# A tryptophan-lined loop and the nanobody that reads it

A tryptophan sets the character of this binding site. Broad, flat and mostly nonpolar, it stands in a loop of the target where a valine, a phenylalanine and a second tryptophan follow within a few residues. A binder here has to cover greasy and aromatic side chains while also satisfying the polar backbone that runs between them.

The target is a *Streptomyces* killer toxin-like beta/gamma crystallin domain-containing protein. The binder is a nanobody, a single antibody domain that makes contact mainly through three loops, CDR1, CDR2 and CDR3. Every structure and every change in binding described here is computed; none has been measured.

Target sequence: MNQRAKRVVLSTLTTVVAAASLTLATTTQASAIDKVPCSSGEFLQIDIHPTHGPTQPLCYANAGTLEFARGWWITKISTGNNRVQWHGDGRWQPDTPINKWTVFTWPNHPGGVSVTGIRIL

Starting nanobody sequence: QVQLQESGGGLVQPGGSLRLSCSASGSISSILLAGWYRQALGKQRELVANINDNGYTYYIDSVKGRFTISRDNAKNMVYLQMNSLKPEDTAVYFCNAHIASPYGGEPTPQYWGQGTQVTVSS

Modelled complex:
């Protein structure tokens, strides 16, 4: 009797914990880097486009993480005065962050690479 | 290949001015980031100023308002106008450029000039 009730409660708690875990994961990922106008070479600049859309520059300042849904492609990273990683292929890369004042491009991939996150360290 | 060559260094009195030039030659596709670094005797090389392919600039605090970086894309030239020079500006100044390559490498290749001496004597 109590074993069935405990299993139902554990199943409900597991569902609530899973939902709470997803909520905690989303609430612990602050919109942590600041989006800024592309007005200074010191900012992180990414050239990014949606699938089937035009490339646009976006600029960021200050340490933090920004995550995207799938369907975004990055063609250039200009780090400015920041150390940077990007998320693609299921991982943050490169392991050693891209140094300040570095330009990353993908000449063999003119449409860029799939990106799901950018991080200033 | 790509070669960078600086010119315009020399000896100047405090408060004086110099204009450094950097010429990029060889197989130049696009200069994505160009800048000036300096190295004083016994010190590490430090960034002074840079300019990206959108024309946005950055200056270290000690030169801001006195130095101006510019570029001429048609001539593959990068300039540093140095005004109100101080003895602490004495260093070898190096040109640096990040130039696009059609042949891969995720970091864009970068190149350095040989350096030009700037001496501000009090």
């Amino acid at each position: 009797m109590n074993q069935r009730a405990k299993r139902v409660v554990l199943s409900t708690l597991t569902t609530v914990v899973a939902a709470a875990s997803l909520t905690l994961a989303t609430t612990t990922q602050a919109s942590a880097i600041d989006k800024v106008p592309c007005s200074s070479g010191e900012f992180l600049q990414i050239d990014i486009h949606p699938t089937h859309g035009p490339t646009q520059p976006l600029c960021y300042a200050n340490a933090g993480t920004l995550e995207f849904a799938r369907g975004w492609w990055i063609t250039k990273i200009s780090t400015g005065n920041n150390r940077v990683q990007w998320h693609g292929d299921g991982r943050w890369q490169p392991d050693t962050p891209i140094n300040k004042w570095t330009v990353f491009t993908w000449p063999n991939h003119p449409g860029g690479v799939s990106v799901t996150g950018i991080r200033i360290l | 290949q790509v070669q960078l060559q600086e010119s315009g260094g020399g000896l100047v009195q405090p408060g004086g001015s110099l204009r450094l030039s950097c010429s990029a030659s060889g197989s130049i596709s696009s200069i994505l980031l160009a800048g000036w670094y300096r190295q004083a005797l016994g010190k590490q090389r430090e960034l002074v100023a840079n300019i990206n392919d959108n024309g946005y600039t950055y200056y270290i605090d000690s030169v801001k308002g006195r130095f101006t970086i510019s570029r001429d894309n048609a001539k593959n030239m990068v300039y540093l106008q140095m005004n109100s020079l101080k003895p602490e500006d004495t260093a070898v100044y190096f040109c640096n450029a990040h130039i696009a390559s059609p042949y891969g490498g995720e970091p864009t290749p970068q190149y350095w000039g040989q350096g030009t001496q700037v001496t501000v004597s009090s």

Residues are numbered sequentially along each chain, so the nanobody numbers do not follow an antibody scheme.

## The site and the starting interface

The distinctive tryptophan is target Trp101. With Thr102, Val103, Phe104, Thr105 and Trp106 it forms the stretch that meets the nanobody's CDR1 and CDR3. A second loop, target Cys38 to Glu42, faces CDR2, and two strand residues, Gln45 and Lys76, add polar and charged points.

In the starting nanobody, CDR1 Leu32 and Leu33 lie against Val103, and Leu33 also reaches Trp101, as does framework Leu47. In CDR2, Asp53 forms a salt bridge with Lys76, Asn54 hydrogen-bonds to Gln45, and Tyr56, Thr57 and Tyr58 cover the 38–42 loop. In CDR3, Glu106 and Thr108 pair backbone to backbone with target Thr105 and Val103. Each design below is compared with the working design, the best one so far.

## CDR2 opposite Gln45 and Lys76

The first design combines N54Q in CDR2 with E106W in CDR3. Asn54 hydrogen-bonds to target Gln45. Glu106 rests on Phe104 and Trp106, hydrogen-bonds to Trp106, and pairs through its backbone with Thr105. The modelled interaction gets weaker, and the starting nanobody remains the working design. Gln54 keeps only slight contact with Gln45, while Trp106 of the nanobody still covers Phe104 and Trp106 of the target but has none of the hydrogen bonds. Those lost polar contacts probably matter, though the two substitutions cannot be separated.

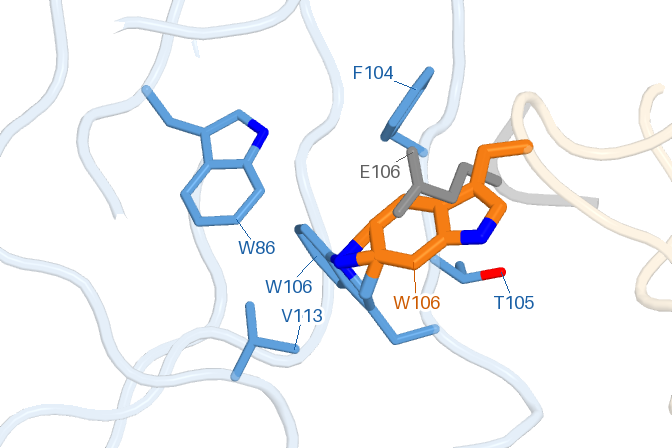
Close-up of E106W near target Phe104, Thr105 and Trp106, with the old side chain gray, the new one orange and the target's residues blue. Each close-up shows one of several predicted models, with close polar atoms joined by dashes; only those that persist from model to model count as bonds in the text.

The next design carries D53Q in CDR2 and S101I in CDR3. Asp53 holds the salt bridge with target Lys76; Ser101 has only marginal contact with Pro107. This pair is predicted to impair binding, so the working design is unchanged. Gln53 still hydrogen-bonds to Lys76, and Ile101 has no lasting contact. New hydrogen bonds appear elsewhere, from the His98 side chain to the backbone of Trp101 and from Thr108 to Thr105, without making up the difference. A likely factor is charge: glutamine is neutral and cannot pair with lysine as aspartate does.

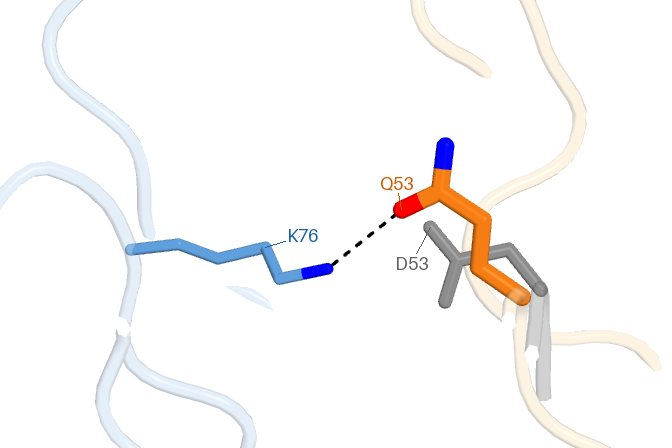
Close-up of D53Q beside target Lys76.

## The CDR1 leucine at Trp101 and Val103

Now CDR1 changes, with L33V, alongside S101R in CDR3. Leu33 fills space against target Trp101 and Val103, and Ser101 only grazes Pro107. Predicted affinity falls sharply, and the working design stays. The model does not place either new side chain reliably, so their contacts cannot be read. Valine is smaller than leucine and may fill the space less well, but the arginine may also contribute.

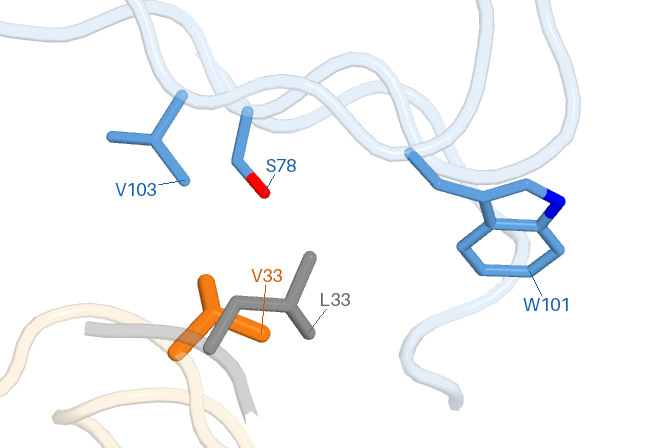
Close-up of L33V near target Trp101 and Val103.

The same leucine is replaced again in a design that joins L33G to G105P, the latter in CDR3. Gly105 makes only light contact with target Thr105 and Pro107. This design ranks lower than the working design and is not carried forward. Gly33 has little left touching Val103, and Pro105 only brushes Pro107. Leu32 now reaches Thr105, Asp53 lies along Lys76 and His98 meets Thr102, but Thr108 loses its hydrogen bonds and its packing at Val103. Removing the whole leucine side chain plausibly leaves the nonpolar surface poorly covered; the share owed to the proline is unknown.

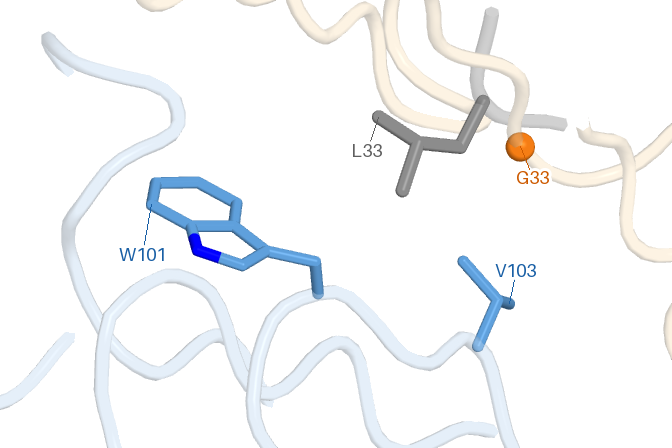
Close-up of L33G near target Trp101 and Val103.

## Contacts along the Trp101–Val103 stretch

H98Q is a single substitution near the start of CDR3. His98 sits close to target Trp101, Thr102 and Val103 but touches them only lightly. The modelled interaction gets stronger, and H98Q becomes part of the working design. The Gln98 side chain now hydrogen-bonds to the backbone of both Trp101 and Val103. Because nothing else is altered, the predicted gain belongs to this substitution, and the polar amide's new hydrogen bonds are its likeliest source.

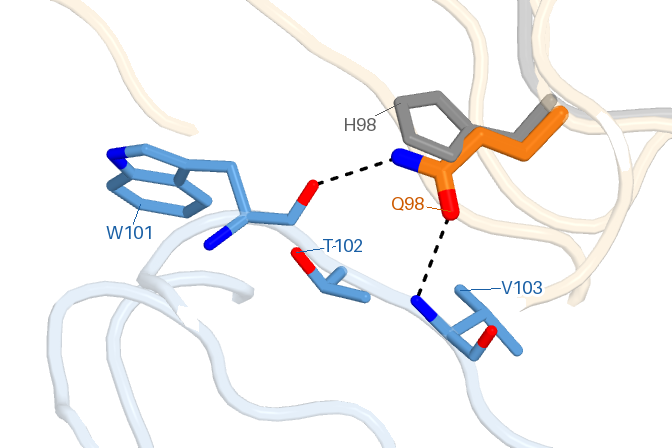
Close-up of H98Q near target Trp101, Thr102 and Val103.

On that background, one design pairs L33F in CDR1 with D53N in CDR2. Leu33 lies against target Trp101 in the current model, and Asp53 keeps its salt bridge with Lys76. The result is a large predicted loss, and the working design stands. Phe33 touches both Trp101 and Val103, so contact on paper increases, while Asn53 retains a hydrogen bond to Lys76 but no charge pairing. Tyr56 also loses its contact with Ser40. The missing negative charge may explain part of the drop, and the bulkier ring may not suit the space; the design does not tell these apart.

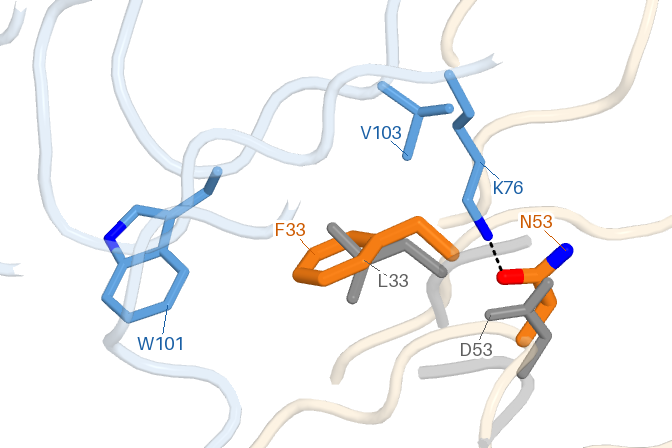
Close-up of L33F and D53N near target Lys76, Trp101 and Val103.

The following design has N54I in CDR2 and T108S in CDR3. Asn54 hydrogen-bonds to target Gln45. Thr108 bonds to the Val103 backbone through both its own backbone and its side chain, and also packs against Val103. Predicted affinity falls, leaving the working design as it was. Ile54 is left with a faint contact to Gln45, since its nonpolar side chain cannot hydrogen-bond. Ser108 keeps both hydrogen bonds but not the packing, consistent with the loss of threonine's methyl group. Either change could be responsible.

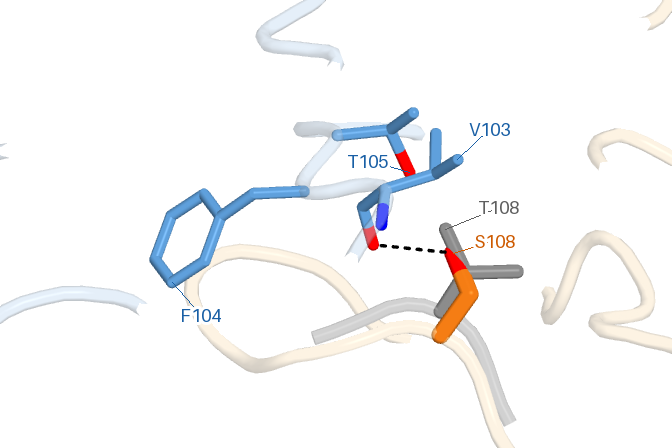
Close-up of T108S near target Val103, Phe104 and Thr105.

## The CDR3 tip and the neighbouring loops

Y103E tests a residue near the tip of CDR3, alone. Tyr103 makes no lasting contact with the target. The predicted strength of binding is essentially unchanged, and the substitution is not adopted. Glu103 makes no steady contact either, which fits a position where the side chain has little influence on the interface.

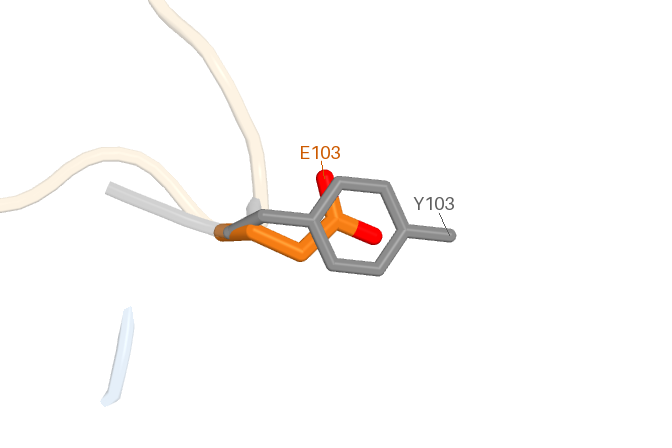
Close-up of Y103E, with no target residue close enough to be drawn.

Two tyrosines enter together in L32Y, in CDR1, and N50Y, in CDR2. Leu32 rests on target Val103, and Asn50 lies against Trp101. This design ranks far lower, and the working design does not change. Yet Tyr32 meets Lys76, Val103 and Thr105, and Tyr50 still covers Trp101. The contacts therefore do not explain the loss; two larger side chains may simply fit poorly.

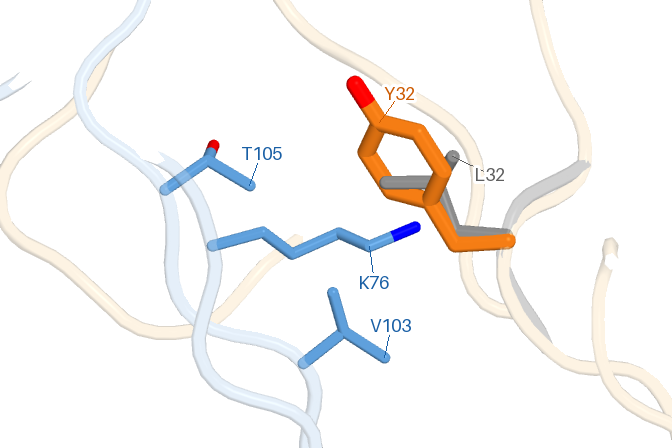
Close-up of L32Y near target Lys76, Val103 and Thr105.

Y103E returns in company with G105P, both in CDR3. Tyr103 is still free of the target, and Gly105 has slight contact with Thr105 and Pro107. The pair is predicted to improve binding, and both substitutions join the working design. Glu103 and Pro105 each touch Pro107 only faintly, but neighbouring Glu106 now pairs backbone to backbone with Thr105 and packs against it. As Y103E alone makes no difference, the proline is the more likely contributor, perhaps because its ring restricts the loop's flexibility.

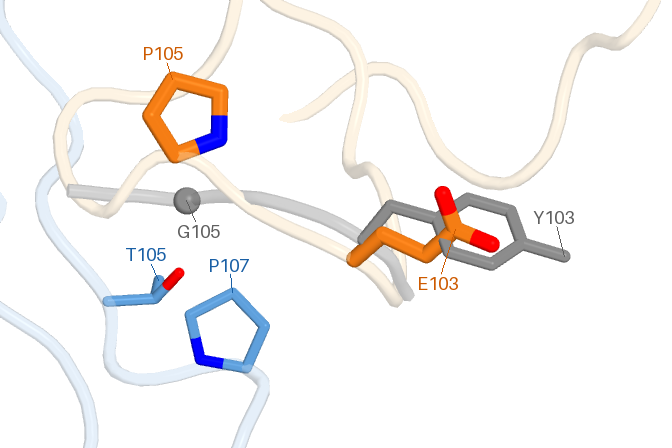
Close-up of G105P and Y103E near target Thr105 and Pro107.

## From the Ser39–Gly41 loop to Trp106

The next design replaces a large side chain in each of two loops: Y56L in CDR2 and E106G in CDR3. The Tyr56 side chain hydrogen-bonds to the backbone of target Cys38 and covers Cys38, Ser39 and Ser40. Glu106 packs against Phe104, Thr105 and Trp106 and pairs through its backbone with Thr105. The outcome is a predicted gain, and both substitutions are carried forward. Leu56 gives up the hydrogen bond but lies against Ser39, Ser40 and Gly41. Gly106 keeps the backbone pairing with Thr105, while Pro105 now covers Trp106 and Pro107 of the nanobody reaches Thr102. One reading is that the smaller glycine leaves room for its neighbours to settle, but the credit cannot be divided between the two changes.

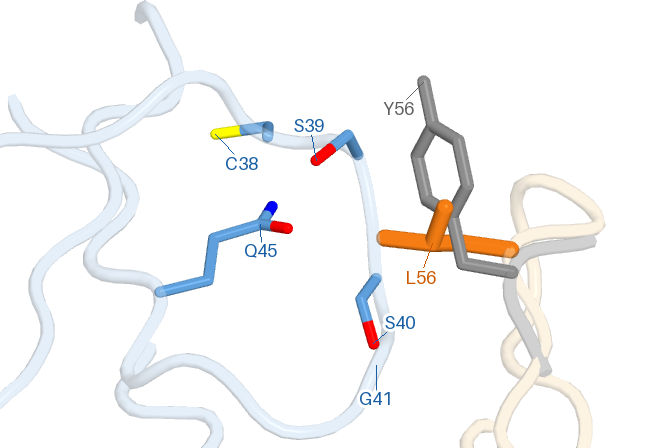
Close-up of Y56L near target Cys38, Ser39, Ser40 and Gly41.

L32T in CDR1 and G104R in CDR3 come next. Leu32 packs against target Val103, and Gly104 has only light contact with Pro107 and Asn108. Binding is predicted to weaken greatly, so neither is kept. Thr32 still rests on Val103, and Arg104 only skims Pro107. Threonine is smaller and more polar than leucine, a probable disadvantage beside valine, though the bulky, charged arginine could be equally at fault.

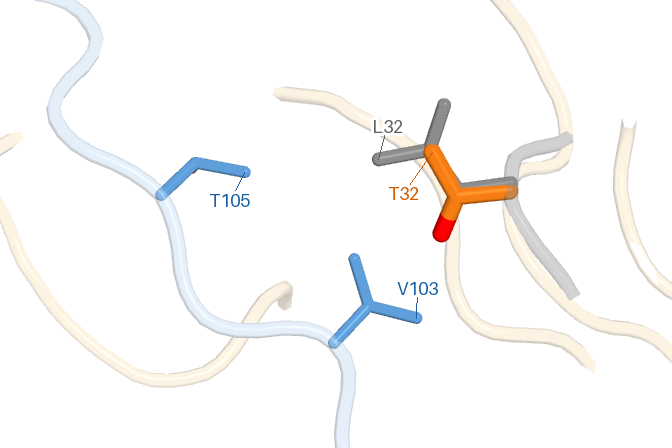
Close-up of L32T near target Val103 and Thr105.

Y58M in CDR2 is combined with E103V in CDR3. Tyr58 covers target Gly41, Glu42 and Trp101; Glu103 makes slight contact with Pro107. Predicted affinity stays about level, and the working design is retained. Met58 touches the same three residues and Val103 of the nanobody still only grazes Pro107, although Asn50 loses its contact with Trp101. Methionine is long and nonpolar, so it can plausibly stand in for the tyrosine's coverage.

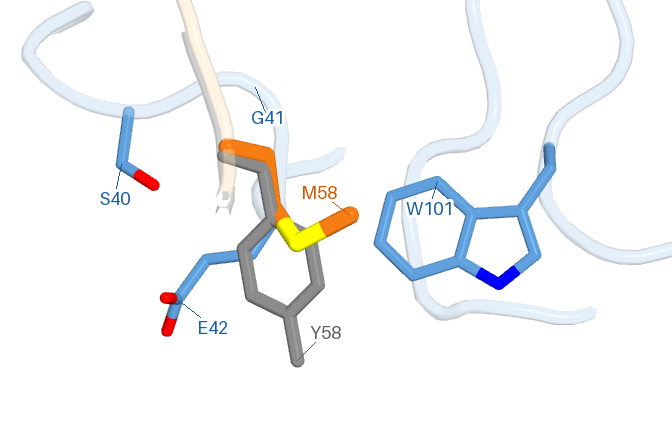
Close-up of Y58M near target Ser40, Gly41, Glu42 and Trp101.

## Backbone pairing and the surrounding side chains

L33F is tried again, this time with G106Q in CDR3. Leu33 now lies against target Val103, and Gly106 pairs backbone to backbone with Thr105. The modelled interaction gets much weaker, and the working design holds. Phe33 covers both Trp101 and Val103, but Gln106 trades the backbone pairing for contact with Phe104. Pro105 also comes away from Trp106, and Pro107 from Phe104. The lost pairing is a reasonable suspect, with the larger side chain at position 33 another.

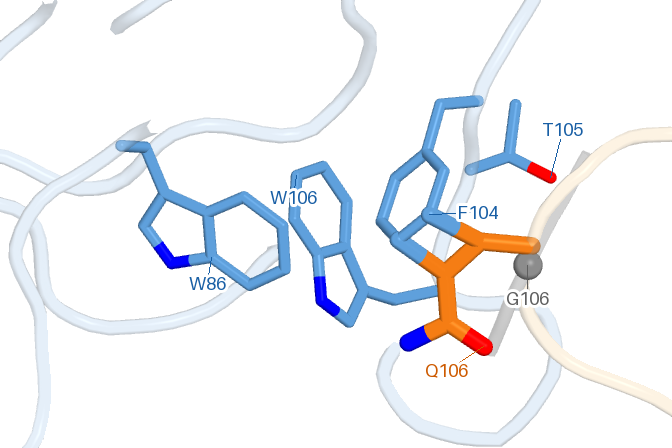
Close-up of G106Q near target Phe104, Thr105 and Trp106.

A design with L33I in CDR1 and G104N in CDR3 makes gentler changes in size. Leu33 packs against target Val103, and Gly104 lightly touches Pro107 and Asn108. It ranks far lower all the same, and is set aside. Ile33 still lies against Val103, and Asn104 keeps the same light contacts, so the listed contacts offer no explanation. Isoleucine branches differently from leucine, and a dependence on side-chain shape is possible.

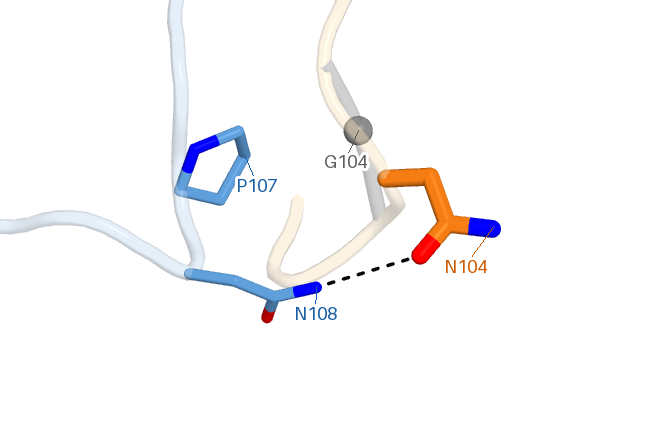
Close-up of G104N near target Pro107 and Asn108.

CDR2 takes two leucines in T57L and Y58L. Thr57 pairs backbone to backbone with target Gly41, and Tyr58 covers Gly41, Glu42 and Trp101. The predictions show a loss, and the working design remains in place. Leu58 reaches the same three residues, but Leu57 has only faint contact with Gly41 and no longer pairs with it. Asn50 also leaves Trp101. The broken backbone hydrogen bond is the clearest candidate for the cause.

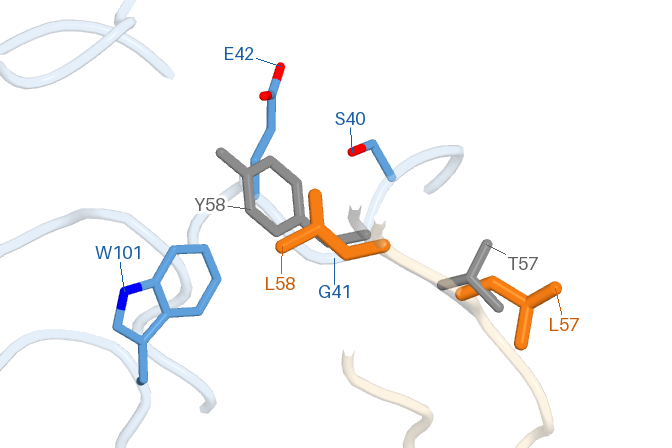
Close-up of Y58L and T57L near target Ser40, Gly41, Glu42 and Trp101.

Another design joins Y58K in CDR2 to P105L in CDR3. Tyr58 has the contacts just described, and Pro105 packs against target Phe104 and Trp106. This combination is predicted to impair binding severely, and the working design is kept. Lys58 gains a salt bridge with Glu42 and still touches Trp101, but loses Gly41. Leu105 covers the same two aromatic residues as the proline. The new charge pairing evidently does not offset the loss, whose source the contacts leave open; a more flexible loop without proline is one possibility.

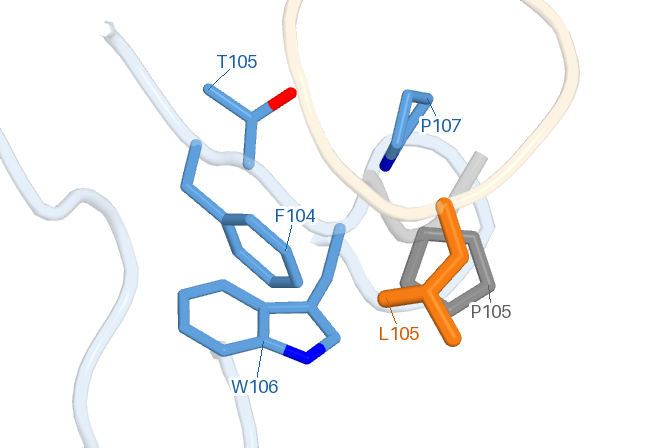
Close-up of P105L near target Phe104, Thr105, Trp106 and Pro107.

G106I and T108F both fall in CDR3. Gly106 pairs through its backbone with target Thr105; Thr108 bonds to the Val103 backbone through backbone and side chain, and packs against Val103. Predicted affinity drops heavily, and neither substitution is adopted. Ile106 and Phe108 both move onto Pro107, and all of those earlier contacts vanish. Leu33 leaves Val103, Gln98 loses its hydrogen bond to Trp101, and Pro105 leaves Trp106. Gln98 packing against Val103 and a new hydrogen bond from the Gln110 side chain to the Trp101 backbone do not compensate. Larger nonpolar side chains probably disturb the backbone pairing here.

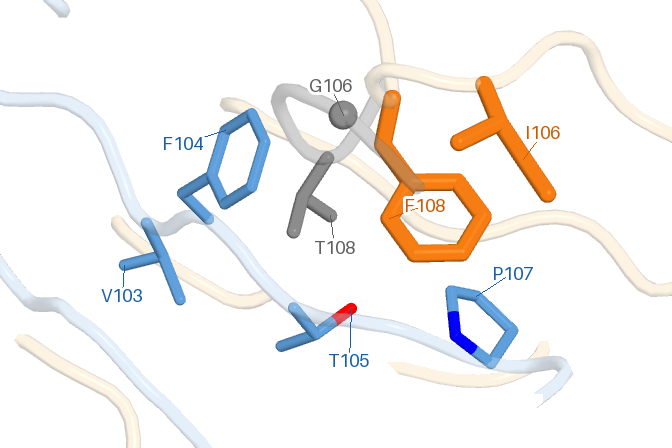
Close-up of T108F and G106I near target Val103, Phe104, Thr105 and Pro107.

## The assembled interface

The working design now stands as the best overall. It differs from the starting nanobody by Y56L, H98Q, Y103E, G105P and E106G, and is predicted to bind far more strongly.

Final nanobody sequence: QVQLQESGGGLVQPGGSLRLSCSASGSISSILLAGWYRQALGKQRELVANINDNGLTYYIDSVKGRFTISRDNAKNMVYLQMNSLKPEDTAVYFCNAQIASPEGPGPTPQYWGQGTQVTVSS

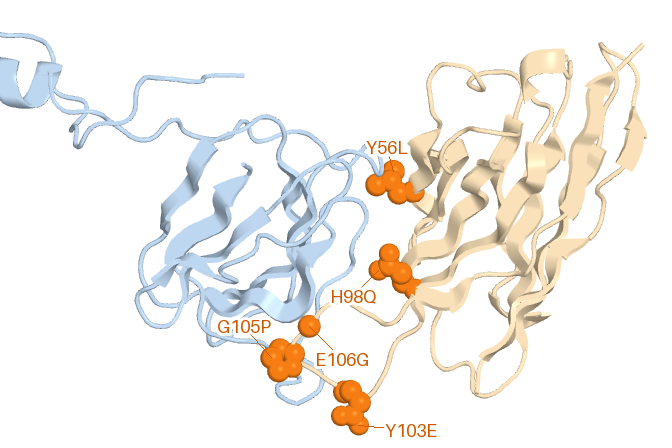
The whole final complex, with the target pale blue, the binder pale orange and the side chains that differ from the start shown as orange spheres.

## What this target wants from a binder

The predictions favor leucine at both CDR1 contact positions, 32 and 33, against target Val103 and Trp101. Smaller, larger and differently branched replacements at 33 all come with losses, even where contacts persist, though always alongside another change. At 32, tyrosine and threonine fare no better, with the same caution.

In CDR2, the predictions favor an aspartate at 53 to pair with Lys76, and an asparagine at 54 to hydrogen-bond to Gln45; neutral or nonpolar substitutes appear only in weaker designs, never alone. Leucine suits position 56 in the best design. Thr57 is worth keeping for its backbone pairing with Gly41. Position 58 needs reach over Gly41, Glu42 and Trp101: tyrosine serves, methionine seems to match it, and a lysine that pairs with Glu42 is no evident improvement.

CDR3 carries the most precise demands. Glutamine at 98, the one gain traced to a single substitution, offers hydrogen bonds to the backbone of Trp101 and Val103. Proline at 105 is probably helpful beside Phe104 and Trp106. Glycine at 106 keeps the backbone pairing with Thr105, which is absent with tryptophan, glutamine or isoleucine there. Threonine at 108 combines hydrogen bonds with packing at Val103; serine loses the packing, and phenylalanine both. Position 103 is tolerant, while additions at 101 and 104 have shown no benefit.

The broad lesson is to cover the aromatic loop with well-sized nonpolar side chains, match Lys76 with negative charge, and protect the backbone hydrogen bonds. Extra bulk, or even an extra contact, is a poor bargain in these predictions if it disturbs that arrangement.